# Tuning a nanobody against HPr

The nanobody covers a patch of helices, strands and connecting loops on HPr, a phosphocarrier protein from Clostridia. This surface mixes polar and charged side chains with some hydrophobic ones. Every structure and outcome here is a computer prediction, and none is measured in a laboratory.

Target sequence: MTETINVANIDKVHKNPIAELVQTACQFESHIDISSEGKNINAKSLMGIMAFGLRDGMSVTISAEGNDADKAVETIKKFLIGE

Starting nanobody: QVQLVESGGGLVQAGGSLRLSCAASGFTYDDYAMRWYRQAPGKEREWVAAILSGIPLTYYADSVKGRFTISRDNAKNTVYLQMNSLKPEDTAVYYCNVLIIIDPYSDEDYWGQGTQVTVSA

Co-folded model of the target and the binder:
Amino acid sequence: MTETINVANIDKVHKNPIAELVQTACQFESHIDISSEGKNINAKSLMGIMAFGLRDGMSVTISAEGNDADKAVETIKKFLIGE
Amino acid sequence: QVQLVESGGGLVQAGGSLRLSCAASGFTYDDYAMRWYRQAPGKEREWVAAILSGIPLTYYADSVKGRFTISRDNAKNTVYLQMNSLKPEDTAVYYCNVLIIIDPYSDEDYWGQGTQVTVSA
Repeated sequence: MTETINVANIDKVHKNPIAELVQTACQFESHIDISSEGKNINAKSLMGIMAFGLRDGMSVTISAEGNDADKAVETIKKFLIGE
Repeated sequence: QVQLVESGGGLVQAGGSLRLSCAASGFTYDDYAMRWYRQAPGKEREWVAAILSGIPLTYYADSVKGRFTISRDNAKNTVYLQMNSLKPEDTAVYYCNVLIIIDPYSDEDYWGQGTQVTVSA
């Protein structure tokens, strides 16, 4: 399951978006990757997300593989677009 | 070799409490999450709670928030799930899981055998 989105309102909506994104990703059994600008990292890695450099306007591709992949991608998408 | 052993399941009346334990061994990674999942008959396995190793953060599914508390005893390498105000819909096999972050690109997870929790009306 794969979707590409533009990051929006990440700091406006989320108090601690890095930690909250990792926590959100960790609820899913599926392996979840995010990629942008030639970087690809595991969404469940705190160190990876810290180094990824999330910011508004960034084009991010979300991919997941596993039993709950569709729900994982949808949830991470909503997180990153500020919903 | 990673091993997870759950205990503490059983039969309890609605409104009651149970404490699940998960004894973990066989890994030395610094970046991991201990998680609880549950699976009711005929339903998909669902996430319940998580505690991350590097940050003192706990996180819960909406359906259990305020009733369940996840905690860790680092000296015993054991994770607990305190379940209060139990409802019949909490009836499920509860699984302990460790998600090990090997590096920023890869992870592995390991599952316990599960412990049955049954909440009668």

Residues are numbered sequentially along each chain, without an antibody numbering scheme. Each candidate is made from, and compared with, the baseline: the best design so far.

## 1. L57F and Y105S

Binder L57 in CDR2 rests on target Q23, and binder Y105 in CDR3 on target N40 and I41. What happens when both change?

Result: The modelled interaction gets weaker. F57 adds contacts with target A19 and E20, but S105 only grazes the surface. Losing the tyrosine may be the cost, though this pair cannot separate the effects.

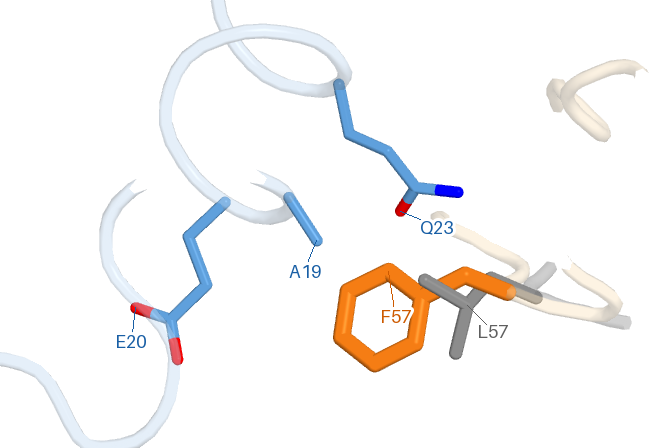
L57F beside target A19, E20 and Q23, with the old side chain gray, the new one orange and the target blue. Each close-up shows one of several predicted models, with close polar atoms joined by dashes; a bond that most other predictions lack is treated as absent in the text.

## 2. D107P

Binder D107 in CDR3 hydrogen-bonds to target H31 and N42. How does proline fare there?

Result: It scores far below the baseline, with no reliable pose. Proline lacks the bonding carboxylate and restricts the backbone, and either could matter.

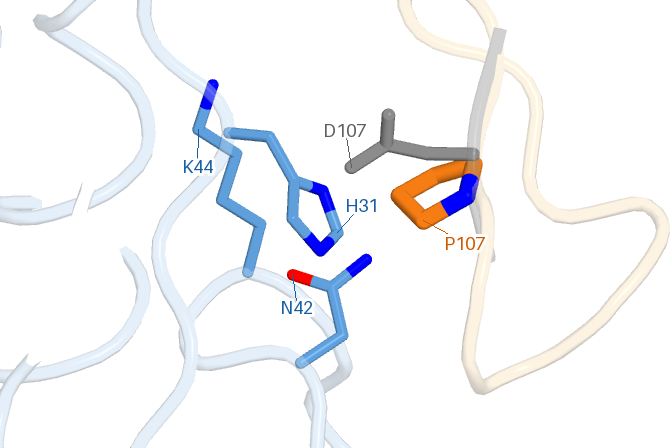
D107P overlaid on the baseline pose, near target H31, N42 and K44.

## 3. L57S and Y105G

What if both binder residues shrink, L57 against target Q23 and Y105 against target N40 and I41?

Result: The modelled interface deteriorates. S57 makes no lasting contact. The G105 backbone bonds to target H31, but binder P104 loses its backbone bond to target N42, perhaps because glycine loosens the loop.

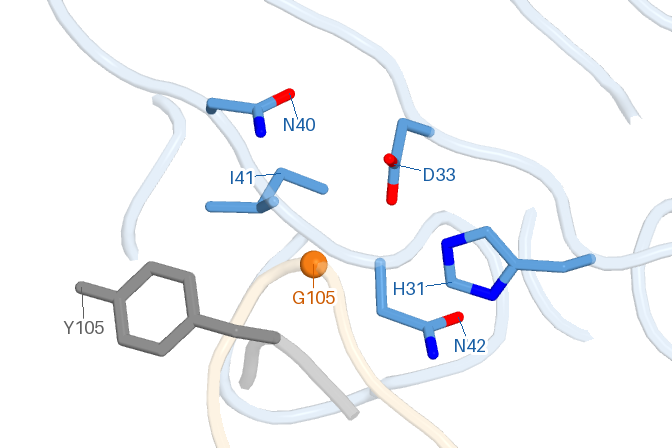
Y105G with target H31, D33, N40, I41 and N42.

## 4. D107Y

How does tyrosine compare with the binder aspartate that bonds to target H31 and N42?

Result: The modelled interaction gets much weaker, and the nanobody's placement is uncertain. A bulky neutral ring probably cannot reproduce the short acid's bonds.

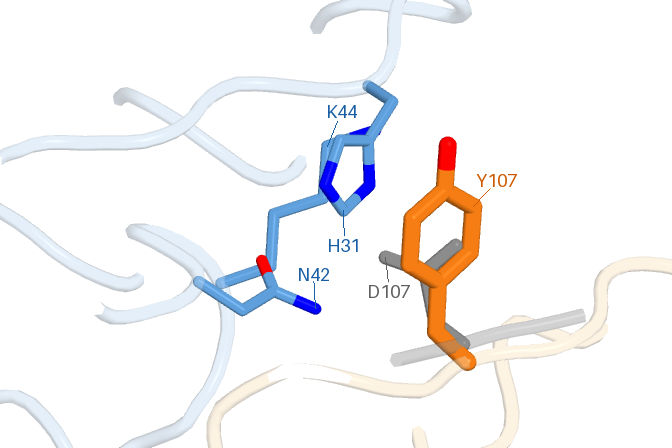
D107Y superimposed on the baseline pose, beside target H31, N42 and K44.

## 5. D107R

What does reversing the charge do to this same partner of target H31 and N42?

Result: The candidate scores far below the baseline and yields no dependable pose. A long, positive side chain may fit poorly so close to target K44.

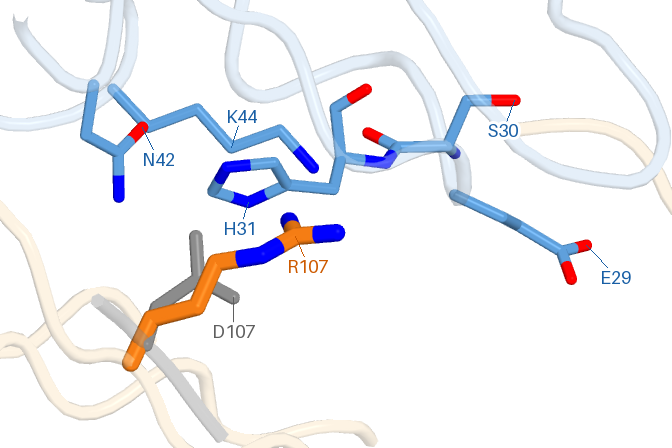
D107R placed on the baseline pose, among target E29, H31, N42 and K44.

## 6. Y59T and I101D

Binder Y59 in CDR2 lies against target Q23, and binder I101 in CDR3 against target K44 and S45. What follows from replacing both?

Result: The candidate scores about level, so the baseline stays. T59 still meets target Q23, while D101 disengages. Binder I102 takes over at target K44 and S45, possibly offsetting contacts lost by binder Y105 and D107.

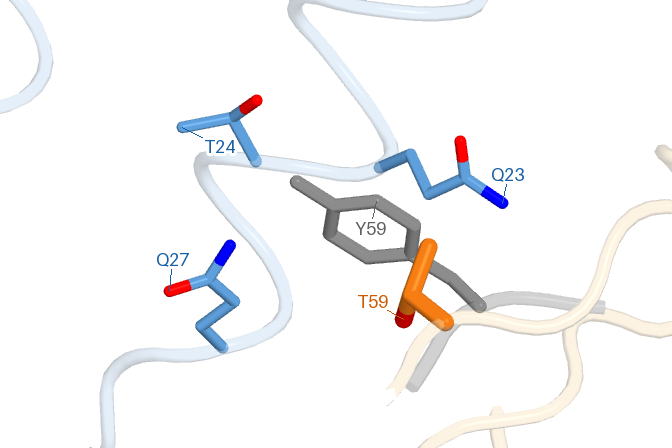
Y59T near target Q23, T24 and Q27.

## 7. D107E

Glutamate keeps the charge and adds a carbon. How does it serve in place of the aspartate bonded to target H31 and N42?

Result: The modelled interaction gets weaker. E107 keeps both bonds and also leans on target H31, so the contacts do not explain the drop. The longer chain may be harder to hold in place.

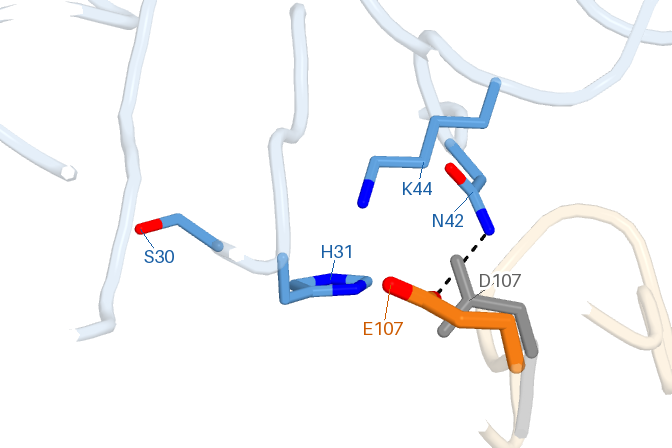
D107E with target S30, H31, N42 and K44.

## 8. P104D

Binder P104 in CDR3 bonds to target N42, backbone to backbone. What does aspartate change?

Result: It scores below the baseline. The backbone bond survives, and D104 adds a hydrogen bond to target S45. Proline's rigidity may be worth more than that addition.

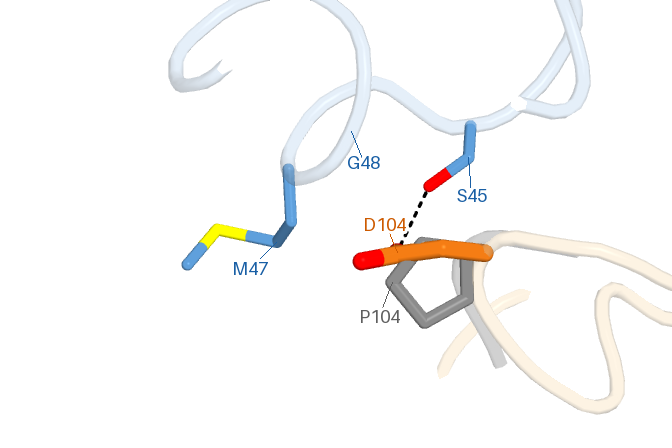
P104D beside target S45, M47 and G48.

## 9. L57F

What does phenylalanine do on its own, replacing the binder leucine that rests on target Q23?

Result: The modelled interaction is essentially unchanged, and the mutation is not kept. F57 reaches target A19 and makes a backbone bond to Q23, while binder D107 loses its bond to target H31. This points to Y105S as the likely cost in candidate 1.

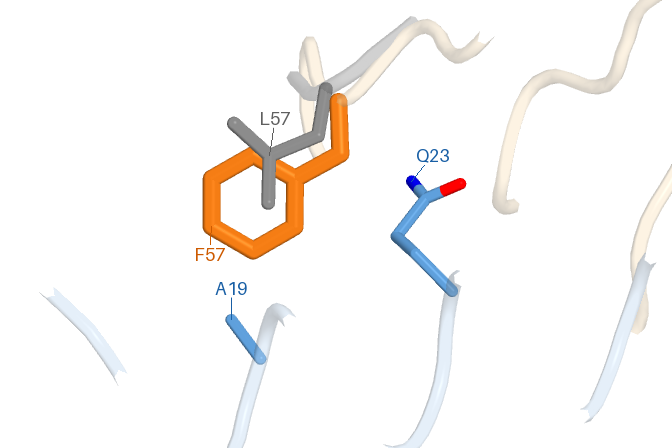
L57F with target A19 and Q23.

## 10. S106P

Binder S106 in CDR3 only brushes target N42. What is the effect of proline here?

Result: The modelled interface deteriorates sharply, leaving no trustworthy pose. Proline may distort the backbone that positions binder Y105 and D107.

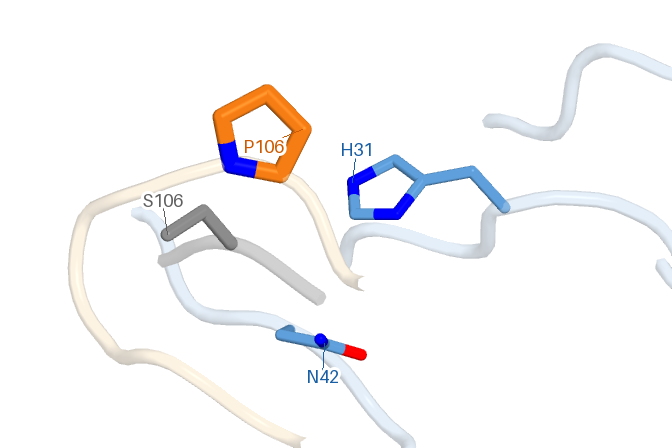
S106P overlaid on the baseline pose, near target H31 and N42.

## 11. R35S

Binder R35 in CDR1 hydrogen-bonds to the backbone of target C26 and F28, but sits near the similarly positive target K44. How does serine compare?

Result: It scores far below the baseline, without a settled pose. Serine is probably too short to reach that backbone, a loss that would outweigh any relief from repulsion.

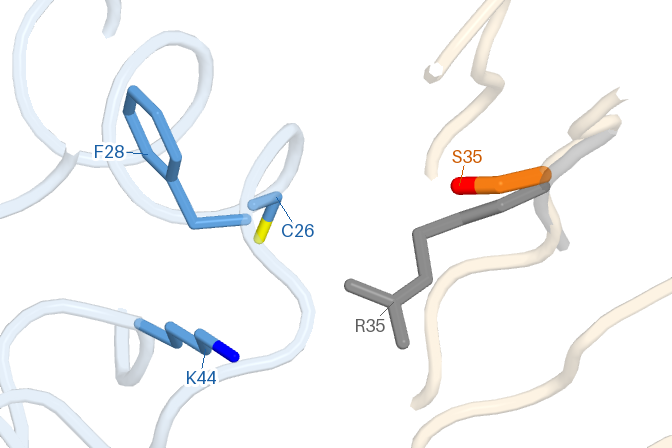
R35S placed on the baseline pose, with target C26, F28 and K44.

## 12. Y105F

Binder Y105 lies against target N40 and I41. What happens without its hydroxyl?

Result: The modelled interaction gets weaker. F105 touches the same residues, so the contacts offer no explanation. The hydroxyl may suit these partly polar surroundings.

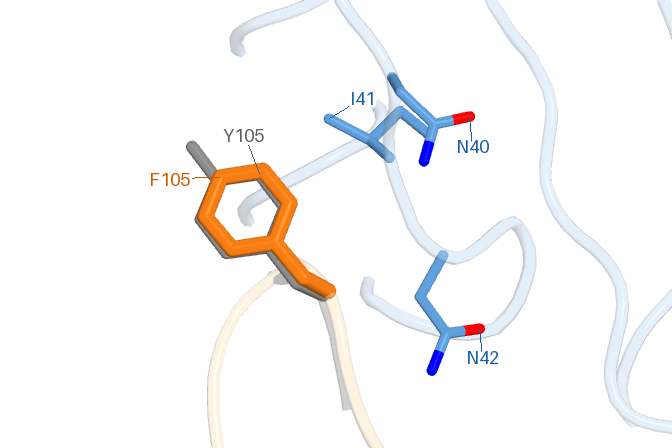
Y105F beside target N40, I41 and N42.

## 13. D109S

Binder D109 in CDR3 has no consistent contact with the target. What comes of swapping it for serine?

Result: The modelled interface improves, and D109S joins the baseline. S109 also stays off the target, but binder L99 now meets target C26. The effect seems indirect, perhaps through the loop's shape or charge.

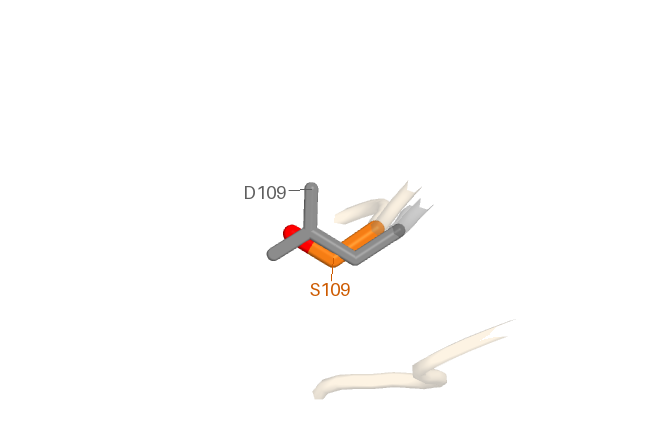
D109S, with no target residue near enough to show.

## 14. Y105D

Binder Y105 now rests on target I41. How does an acid fare in its place?

Result: The candidate scores far below the baseline. D105 merely skims target H31, D33 and N40, and binder L99 leaves target C26. Lost ring packing and repulsion from target D33 are plausible causes.

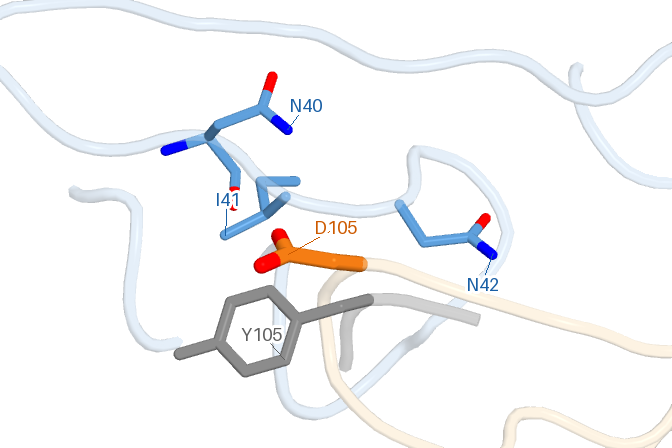
Y105D near target N40, I41 and N42.

## 15. G54L and L57N

In CDR2, binder G54 makes no lasting contact and L57 now only grazes target Q23. What do leucine and asparagine do together?

Result: The modelled interaction gets much stronger, and both mutations are carried forward. L54 settles against target L46, while N57 touches target Q23 lightly. Binder L52 gains target Q23 and C26, and binder I55 gains target A19. Broader packing over the helices may explain the gain, though neither mutation is tested alone.

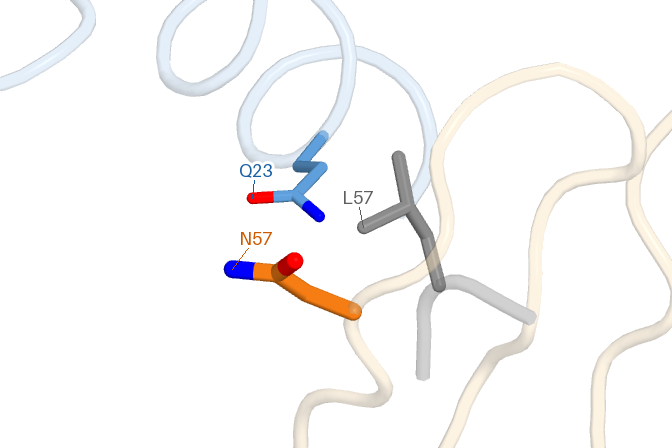
L57N beside target Q23.

## 16. M34F

Binder M34 in CDR1 does not regularly touch the target. What difference does phenylalanine make?

Result: The candidate scores on a par with the baseline, which keeps methionine. F34 makes no lasting contact either, probably because it faces into the nanobody.

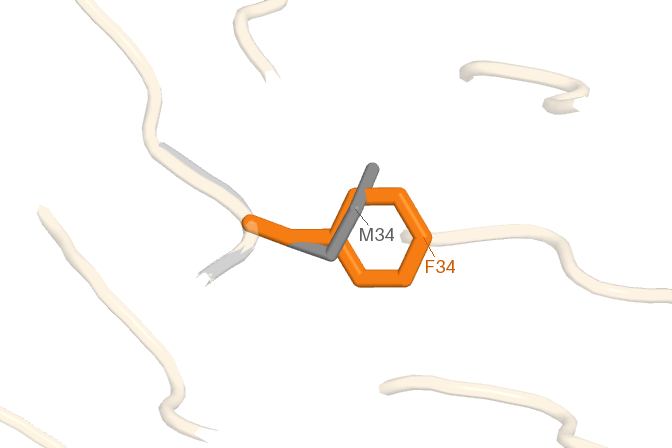
M34F, with no target residue in range.

## 17. T58A

Binder T58 in CDR2 likewise lacks a stable target contact. What happens when it is trimmed to alanine?

Result: It scores above the baseline and is kept. A58 stays off the target, and binder L52 loses its contact with target Q23, so the contacts do not account for the gain.

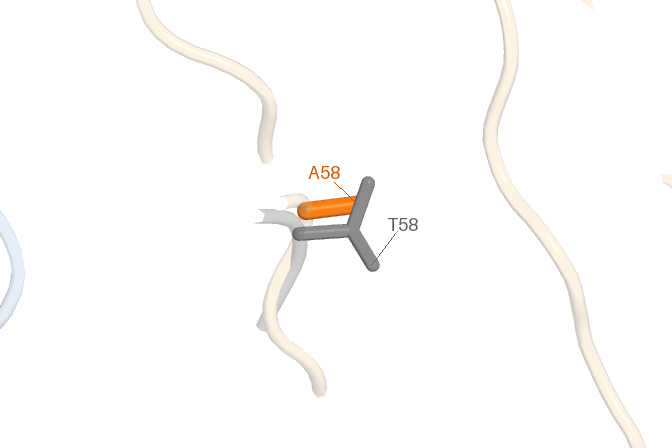
T58A, with no target residue close enough to draw.

## 18. S106G

How does glycine compare with the binder serine that lightly touches target N42?

Result: The modelled interface holds steady, and serine stays. G106 brushes the same residue. Alongside S106P, this suggests that backbone freedom matters more here than the side chain.

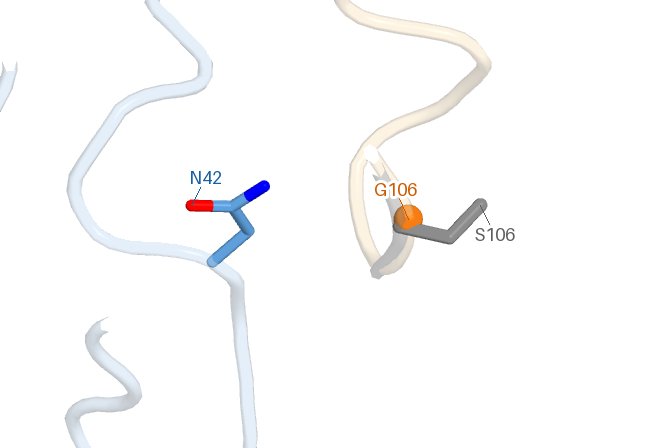
S106G next to target N42.

## 19. Y59I and I101A

Binder Y59 now lies against target Q23 and hydrogen-bonds to its backbone, while binder I101 covers target K44 and S45. What do smaller side chains do?

Result: The modelled interaction gets much weaker. I59 loses the hydrogen bond, A101 loses target S45, and binder L52 and I55 give up helix contacts. These losses apparently outweigh new bonds from binder D31 to target S45, L46 and M47, but neither mutation can be singled out.

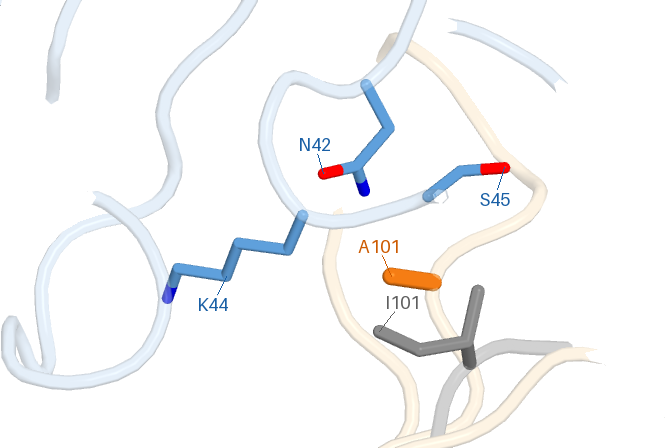
I101A with target N42, K44 and S45.

## The resulting design

The best design is candidate 17, which carries G54L, L57N, T58A and D109S. It scores far above the start, and its interface is predicted with confidence. In this model, binder N57 hydrogen-bonds to target Q23.

Final sequence: QVQLVESGGGLVQAGGSLRLSCAASGFTYDDYAMRWYRQAPGKEREWVAAILSLIPNAYYADSVKGRFTISRDNAKNTVYLQMNSLKPEDTAVYYCNVLIIIDPYSDESYWGQGTQVTVSA

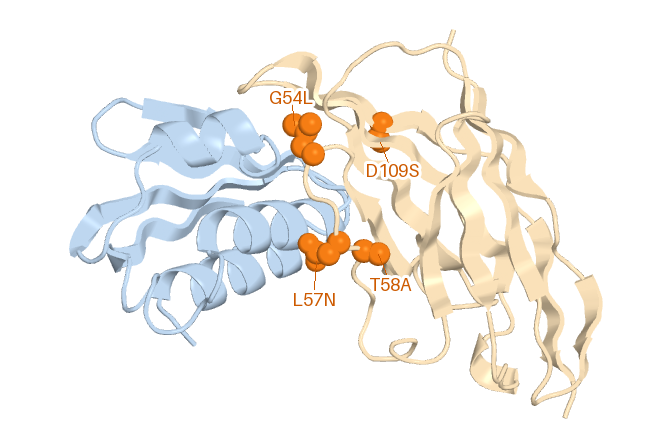
The final complex, with the target pale blue, the binder pale orange and the mutated side chains as orange spheres.

## What this target wants

The predictions favor precise polar anchors on the binder: a long R35 reaching the backbone of target C26 and F28, and a short, acidic D107 bonded to target H31 and N42. In CDR3, they prefer a rigid P104 at target N42 and tyrosine at 105 against target I41.

Hydrophobic packing surrounds these anchors. Binder L52, L54 and I55 cover target A19, V22, Q23, C26 and L46, while binder L99 and I101 meet target K44. Binder N57 and Y59 offer hydrogen bonds to target Q23. Framework Y37, R45, W47 and W111, never varied here, engage target Q27 and E29, with R45 forming a salt bridge to the latter. Away from direct contact, the models favor small residues at binder 58 and 109.

The predictions argue against shortening binder R35, replacing D107 or Y105 even with close relatives, and putting proline at 106. Added contacts alone do not guarantee a stronger modelled interaction.